# A nanobody for an archaeal 16S rRNA aminocarboxypropyltransferase

The target, 16S rRNA aminocarboxypropyltransferase from Archaea: MELHVRYEGDDDPTKCTARKLARFDLTELHRTDRAAPRGVILNPHADQALSPADAPRAEDRGLVALDCSWESAERAMFTLGGIHRALPFLVAGNPVNFGRPMELTTVEALAAALCIFGQDAYAEEILSKFTWGHTFLELNEEPLRRYAECEDSAEVVAVQGEYLDRE

The starting nanobody, numbered sequentially rather than by an antibody scheme: QVQLQESGGGLVQPGGSLRLSCAASGSDFELLNMGWYRQDPGKGRELVALIADNGFIHYAGSVKGRFTISRDNAKNTVYLEMSSLKPEDTAVYYCNAMLAEDPLNALIFWGQGTQVTVSS

Predicted starting complex, target first:
């Protein structure tokens, strides 16, 4: 499964998880919407949750994370081809947003999707580039396992409801 | 630089209770994400519980409902209240702290460990 990032990046590149993954040849960065593959797009504005049903498209066409502003992600719904999916409820393991709902870094977003697709070893590989990376999997072990057992988005949404009360 | 000192380990009978404490020094405690891990001989460390600087709490499934993690920022201390203890809970328990520098980098600190033994 090919990993891609639509990257806006004005920040310090040595502090960006997407750029670190690219330095290890684990992902390809794209600076325009047109350059990114029309695969499965991880977009918080999407109406449909990511599920195992999306795995064949991601395997065939690629998995794309967005590393851009909220407003750019909203625009990408119309300008970036592919199928857009929102990650279900997950908790950040990165040190800046530790414990916060949905405040994921790019590597966490990609790893979550890989886990939902049953690609746990690959998720561990990309997170291993970060000293805190395993913490993300530890925090989300139960929900990720259950999301990966779902057949479709409706089942993922039903499962995530059990975690939404914990904020 | 953060230094962690665990205490409260010991021998307890099955069904018993124990309280572990971890005192932290050398940094702003309110900024630390704290936790407890445990390790059996010959195995890797297993997450037990985490408590974030914002109060978010996570438990491993094996201890959920039996263990309670808490923090007292005034005393720079994290606690693990352990109840309904089982022989399977026998391990060295390690206090852990994580201090954020940025999204790529964390400083991670470990205590020396305290032995908990659950046996009749």
């Amino acid at each position: 499964m090919e990993l891609h990032v639509r990257y806006e990046g004005d920040d310090d590149p040595t502090k960006c998880t997407a750029r670190k993954l690219a330095r290890f040849d684990l992902t390809e960065l794209h600076r325009t919407d047109r350059a990114a593959p029309r695969g499965v797009i991880l977009n918080p504005h999407a109406d449909q949750a990511l599920s195992p049903a999306d795995a064949p498209r991601a395997e065939d066409r690629g998995l794309v994370a967005l590393d851009c502003s909220w407003e750019s992600a909203e625009r990408a719904m119309f300008t970036l081809g592919g199928i857009h999916r929102a990650l279900p409820f997950l908790v950040a393991g990165n040190p800046v947003n530790f414990g916060r709902p949905m405040e994921l870094t790019t590597v966490e977003a990609l790893a979550a999707a890989l886990c939902i697709f049953g690609q746990d070893a690959y998720a561990e590989e990309i997170l291993s580039k970060f000293t805190w990376g395993h913490t993300f999997l530890e925090l989300n072990e139960e929900p990720l396992r259950r999301y990966a057992e779902c057949e479709d988005s409706a089942e993922v949404v039903a499962v995530q409801g059990e975690y939404l009360d914990r904020e | 630089q953060v230094q962690l000192q665990e205490s409260g380990g010991g021998l307890v009978q099955p069904g018993g209770s124990l309280r572990l404490s971890c005192a932290a020094s050398g940094s702003d405690f309110e900024l630390l994400n704290m936790g407890w891990y445990r390790q059996d001989p010959g195995k890797g460390r297993e997450l037990v519980a985490l408590i974030a600087d914002n109060g978010f709490i996570h438990y491993a499934g094996s201890v959920k409902g039996r263990f309670t993690i808490s923090r007292d920022n005034a005393k720079n201390t994290v606690y693990l209240e352990m109840s309904s203890l089982k022989p399977e809970d026998t391990a060295v328990y390690y206090c852990n702290a994580m201090l954020a520098e940025d999204p790529l980098n964390a400083l991670i600190f470990w205590g020396q460990g305290t032995q908990v033994t659950v046996s009749s």

Nothing here was measured: all structures and effects on binding are a model's predictions.

## CDR2 and the target's F98 and L139

The first design, L50Q+I57Q in CDR2, was predicted to impair binding. The nanobody's L50 had rested against the target's F98 and L139, while I57 had no consistent partner. With the glutamines in place, the model could not position the nanobody reliably. A polar amide may be a poor substitute for leucine beside those hydrophobic side chains, though either substitution could have been responsible. The starting nanobody remained the parent, the design on which further substitutions were made.

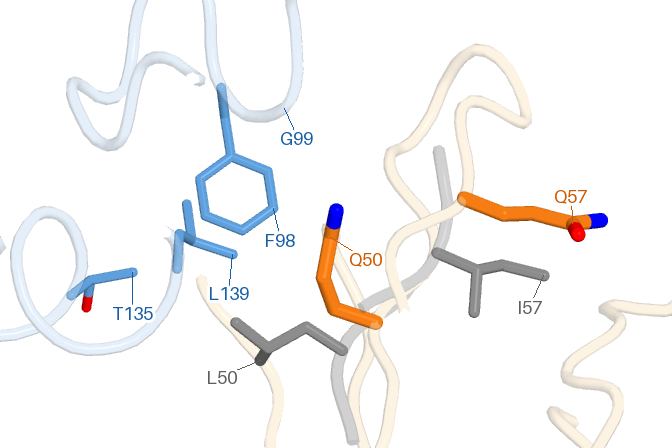
L50Q+I57Q near the target's F98, G99, T135 and L139, with old side chains in gray, new ones in orange and target residues in blue. The close-ups each come from a single predicted structure, whose polar contacts are dashed; the description keeps to bonds found in a majority of the models.

H58F+I108F, in CDR2 and CDR3 respectively, came out far ahead in the prediction. F58 kept histidine's contact with the target's L139. Where I108 had met only the target's T131, F108 also reached W132 and H134. The nanobody's N54 gained a hydrogen bond to the backbone of target F98, and the backbone of A106 gained one to T131, while some contacts with target P95 and K20 disappeared. The nonpolar rings probably covered these surfaces better, though their contributions could not be separated. This design became the parent.

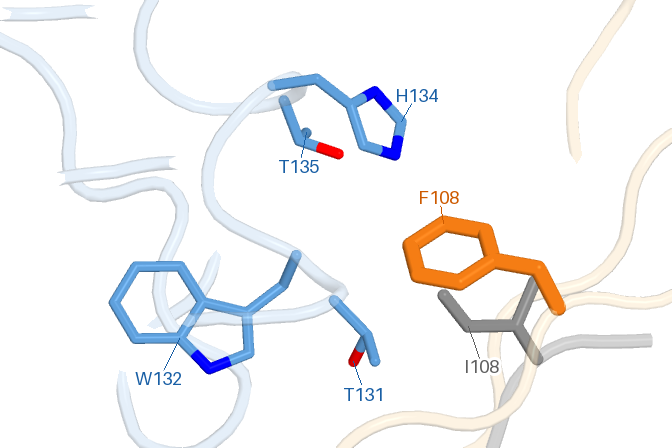
I108F beside the target's T131, W132, H134 and T135.

With F56I+N105Y, computed binding went down sharply. In CDR2, F56 had spanned the target's V91, F98, G99 and L139, whereas N105 in CDR3 only grazed P95, T131 and W132. No dependable bound arrangement emerged. Branched isoleucine may not cover the patch as a flat ring does, and tyrosine may have been too bulky at 105.

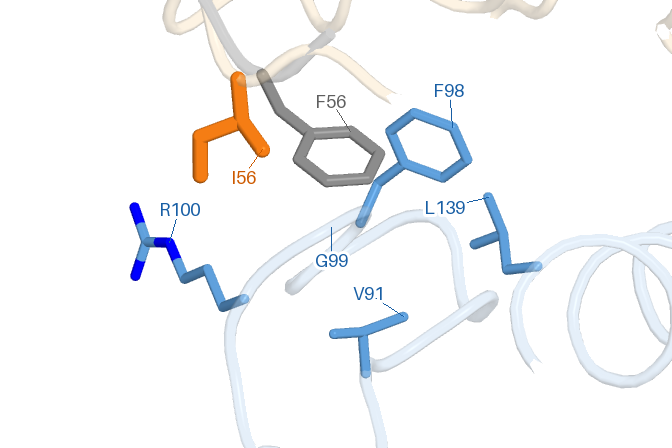
F56I among the target's V91, F98, G99, R100 and L139.

## CDR3 and the surface around the target's W132

D102V+A106I, both in CDR3, was predicted to diminish binding greatly. D102 had only brushed the target's P95, but A106 lay against target W132 with its backbone hydrogen-bonded to T131. The model found no convincing placement for the variant. A backbone held so close to the target may leave little room for isoleucine, although losing the aspartate's charge could also have mattered.

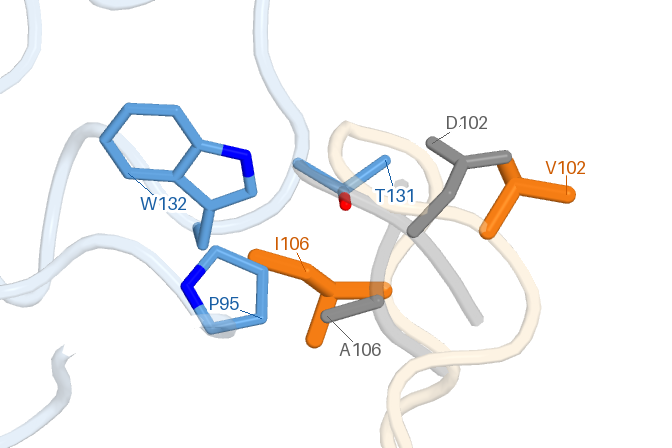
D102V+A106I laid onto the parent's pose, near the target's P95, T131 and W132.

N33S+F108W paired substitutions in CDR1 and CDR3, and the modelled interface deteriorated badly. The contacts did not explain this. S33 still met the target's F98, and W108 kept phenylalanine's contacts with target T131, W132 and H134, even adding a hydrogen bond to the T131 backbone. An extra hydrogen bond was no guarantee of a better prediction.

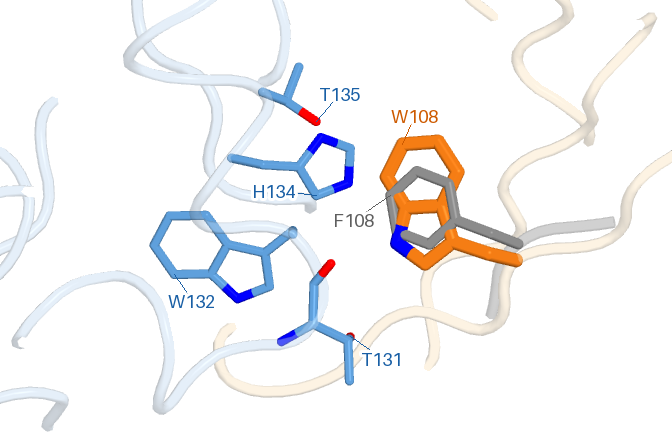
F108W next to the target's T131, W132, H134 and T135.

The CDR3 pair P103G+F108Y came out behind in the prediction. P103 had contacted the target's V96 and made a backbone hydrogen bond to W132, whereas glycine merely skimmed T14 and K15. Y108 held on to target W132 but lost T131 and H134. The nanobody's L104 traded target T17 for P95 and V96, and A106 also picked up P95. This suggested a shifted loop, perhaps loosened by glycine or nudged by tyrosine's hydroxyl.

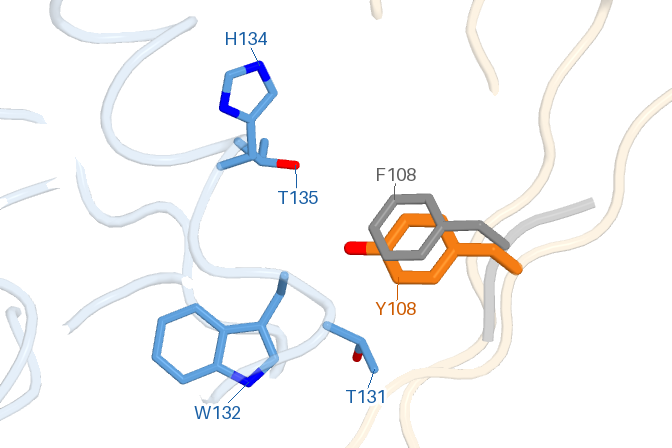
F108Y with the target's T131, W132, H134 and T135.

## The loops facing the target's V91 to G99 stretch

Computed binding fell steeply with F56M+F108H. The design replaced both the CDR2 ring lying across the target's V91, F98, G99 and L139 and the CDR3 ring against T131, W132 and H134, and the nanobody's position became uncertain. Methionine is hydrophobic but flexible, and histidine is aromatic but smaller and more polar, so each probably supplied only part of what phenylalanine offered.

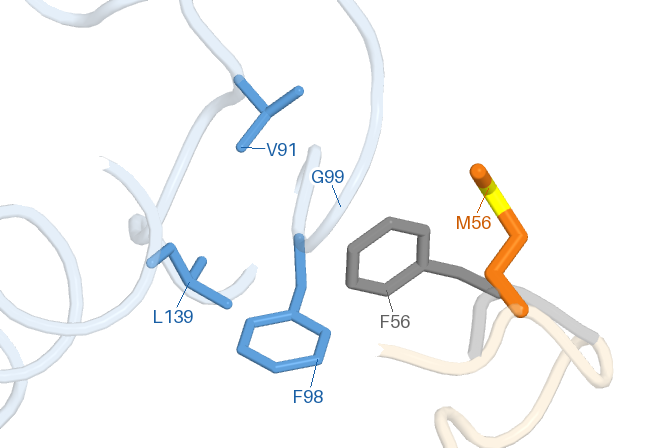
F56M beside the target's V91, F98, G99 and L139.

F56L+N105S was predicted to impair binding severely. L56 reached only the target's G99, giving up V91, F98 and L139, and the nearby N54 lost its hydrogen bond to the target's F98 backbone. In CDR3, S105 stayed peripheral, with just a glancing contact to target P95. The losses pointed toward position 56, where hydrophobicity without the ring's reach seemed insufficient.

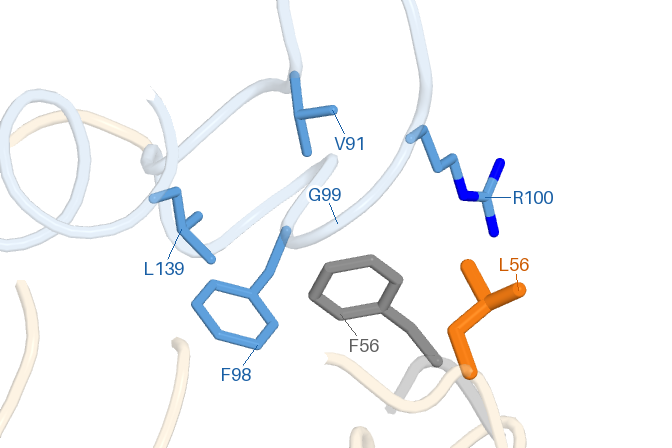
F56L near the target's V91, F98, G99, R100 and L139.

N33V+P103A, in CDR1 and CDR3, was predicted to boost binding. V33 met the target's F98 as asparagine had, but offered a nonpolar surface that plausibly suited the ring better. A103 gave up proline's contact with target V96 and its backbone hydrogen bond to W132, settling against P13 instead. Either substitution could have supplied the gain, and both joined H58F+I108F in the new parent.

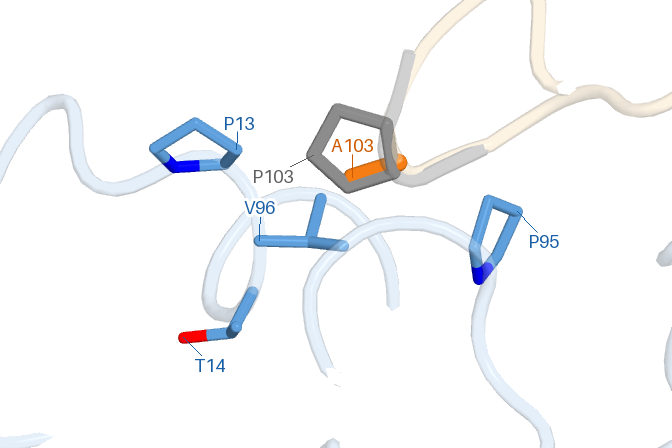
P103A with the target's P13, T14, P95 and V96.

With F56Q+L99F, the modelled interface deteriorated greatly. The nanobody's L99, in CDR3, had no lasting contact with the target, while F56 still covered V91, F98, G99 and L139. The variant yielded no trustworthy complex. Putting a polar amide into that largely hydrophobic patch was a likely cost, though a larger residue at 99 might also have disturbed CDR3.

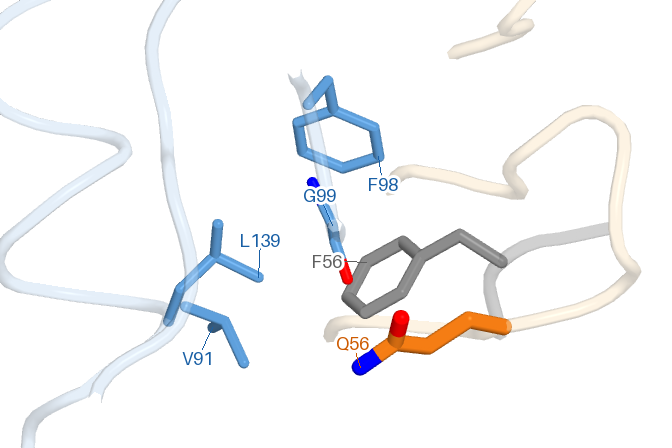
F56Q among the target's V91, F98, G99 and L139.

## Along the target's T131 to L139 stretch

L50V+A106Q came out far behind in the prediction. In the parent, L50 of CDR2 leaned on the target's L139, and A106 of CDR3 sat against W132 while hydrogen-bonding to T131 through its backbone. The model could not settle on a binding mode for the variant. Valine may have fallen short of its partner, glutamine may have crowded a close fit, or both.

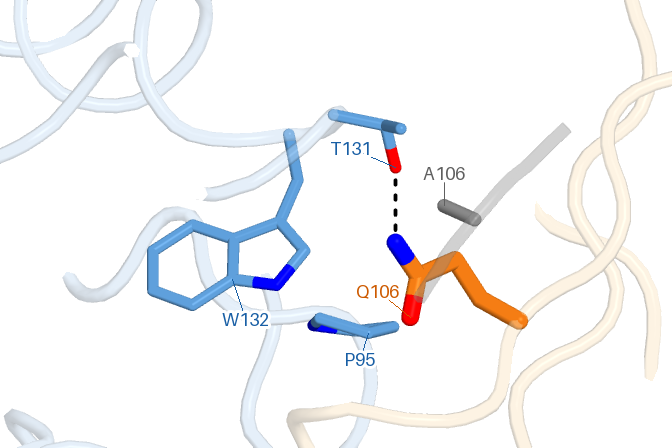
A106Q near the target's P95, T131 and W132.

F58Y+A106G, again in CDR2 and CDR3, sent computed binding far down. Y58 kept the contact with target L139 and added a hydrogen bond to the backbone of E138. G106 preserved the backbone hydrogen bond to target T131 but, lacking a methyl group, no longer touched W132. New contacts from the nanobody's M98 and D102 to the target's P95 and K15, respectively, did not compensate. The missing methyl, a more flexible loop or the cost of burying a hydroxyl could each have contributed.

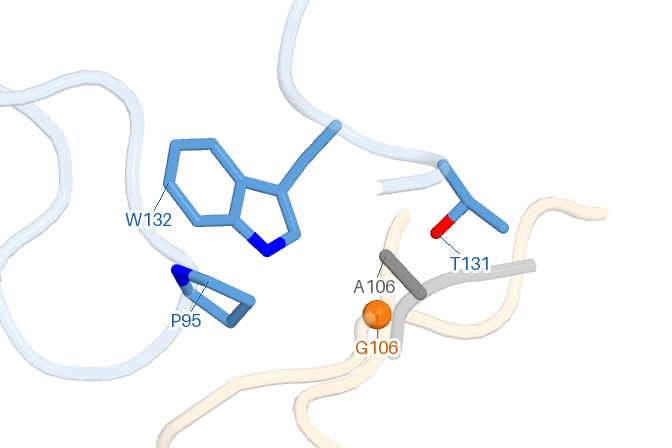
A106G beside the target's P95, T131 and W132.

V33N+F108H, which restored the original CDR1 residue, was predicted to diminish binding sharply. N33 still touched the target's F98, but H108 made no stable contact where phenylalanine had met T131, W132 and H134. The nanobody's framework residue Y37 also lost its hydrogen bond and packing with target E138, and F56 lost target F98, although A106 gained P95. Histidine appeared ill suited to anchoring this end of CDR3, but the reversion may have shared the blame.

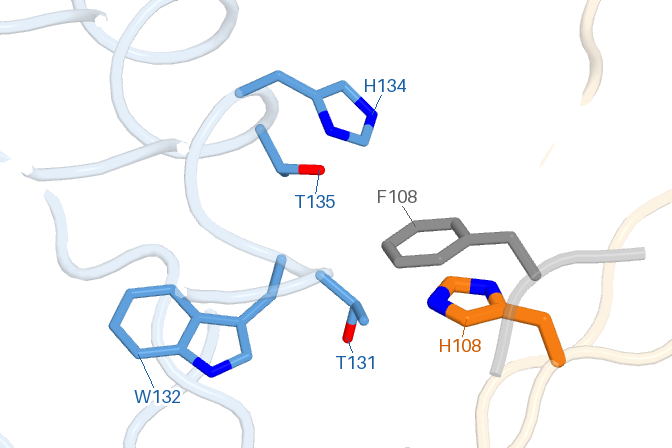
F108H next to the target's T131, W132, H134 and T135.

## CDR1 and its neighboring loops

With L31I+V33A in CDR1, the modelled interface improved. Neither leucine nor isoleucine at 31 engaged the target consistently, and A33 kept valine's contact with target F98. Between them, the nanobody's L32 gained a contact with target P95, while L104 in CDR3 lost target T17. A smaller residue at 33 may have let CDR1 sit closer, or I31 may have reshaped the loop. Both substitutions were carried into the new parent.

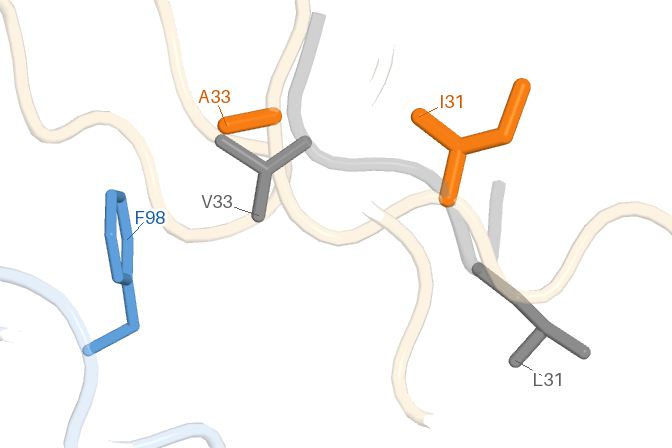
L31I+V33A with the target's F98.

The CDR2 pair A52P+F58N was predicted to impair binding heavily. P52 and N58 kept their predecessors' target partners, F98 and L139, but the surroundings rearranged. The nanobody's L32, Y37 and F56 lost contact with target P95, E138 and F98, respectively, while L47, F56 and A100 picked up target L139, P101 and P95. Proline may have strained the CDR2 backbone, and polar asparagine was probably a poorer match than phenylalanine for the target's leucine.

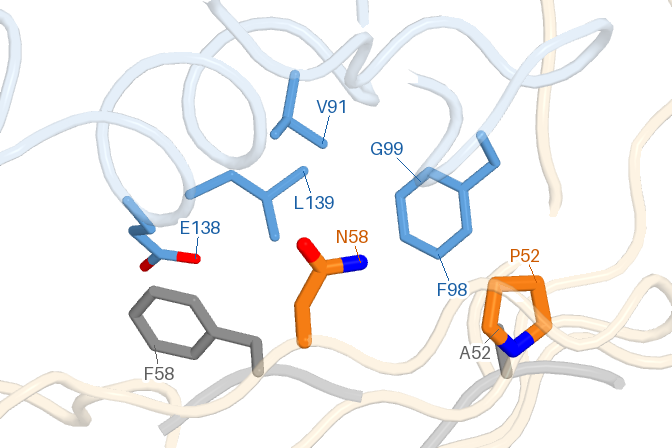
A52P+F58N near the target's V91, F98, G99, E138 and L139.

Computed binding went down with F58V+L104V, in CDR2 and CDR3. V58 still reached the target's L139, and V104 kept leucine's backbone hydrogen bond to W132 while moving from C16 to K15. The nanobody's N54 switched its hydrogen bond from the backbone of target F98 to that of G99, and F56 lost F98. The shorter side chains may have filled the interface less well, despite a new salt bridge between framework K64 and target E142. The parent stayed unchanged.

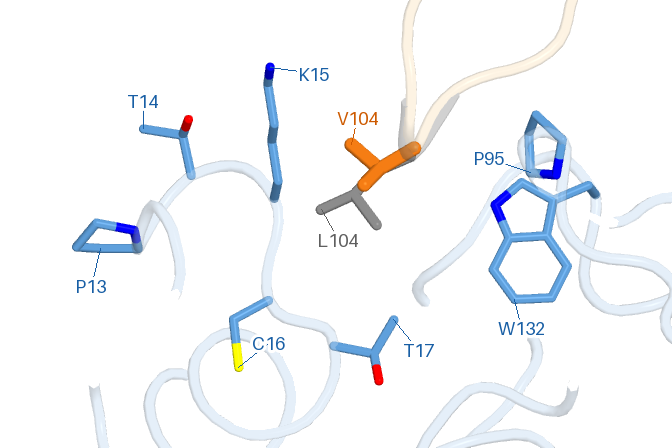
L104V beside the target's P13 to T17 stretch, P95 and W132.

## The whole interface

The best design carried L31I+N33A+H58F+P103A+I108F. It came out far ahead of the starting nanobody in the prediction, with a confidently modelled interface.

Its sequence: QVQLQESGGGLVQPGGSLRLSCAASGSDFEILAMGWYRQDPGKGRELVALIADNGFIFYAGSVKGRFTISRDNAKNTVYLEMSSLKPEDTAVYYCNAMLAEDALNALFFWGQGTQVTVSS

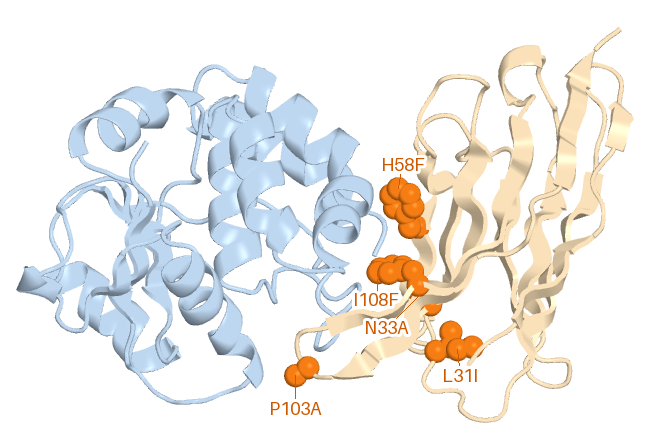
The final complex, with the target in pale blue, the nanobody in pale orange and side chains that differ from the start as orange spheres.

The predictions favor a binder that covers two largely hydrophobic areas of this target. At the first, formed by V91, F98, G99 and L139, they favor phenylalanine at nanobody positions 56 and 58. Around target F98, the nanobody's L50, A52 and M98 add packing and N54 hydrogen-bonds to the backbone, while a small nonpolar residue appears to suit position 33. At the edges, the nanobody's L32 meets target P95, and framework Y37 and L47 hold target E138.

At the second area, the target's T131, W132 and H134, the predictions favor phenylalanine at nanobody position 108 and alanine at 106, with backbone hydrogen bonds from L104 and A106 securing CDR3.

The choices to avoid are those that recurred in designs predicted to bind less well: non-aromatic residues at 56, replacements for phenylalanine at 58 or 108 (even other aromatics), anything larger or smaller than alanine at 106, and a shorter or polar residue at 50. Because substitutions always came in pairs, these preferences are inferences. Taken together, they favor well-fitted nonpolar side chains over an extra hydrogen bond or salt bridge.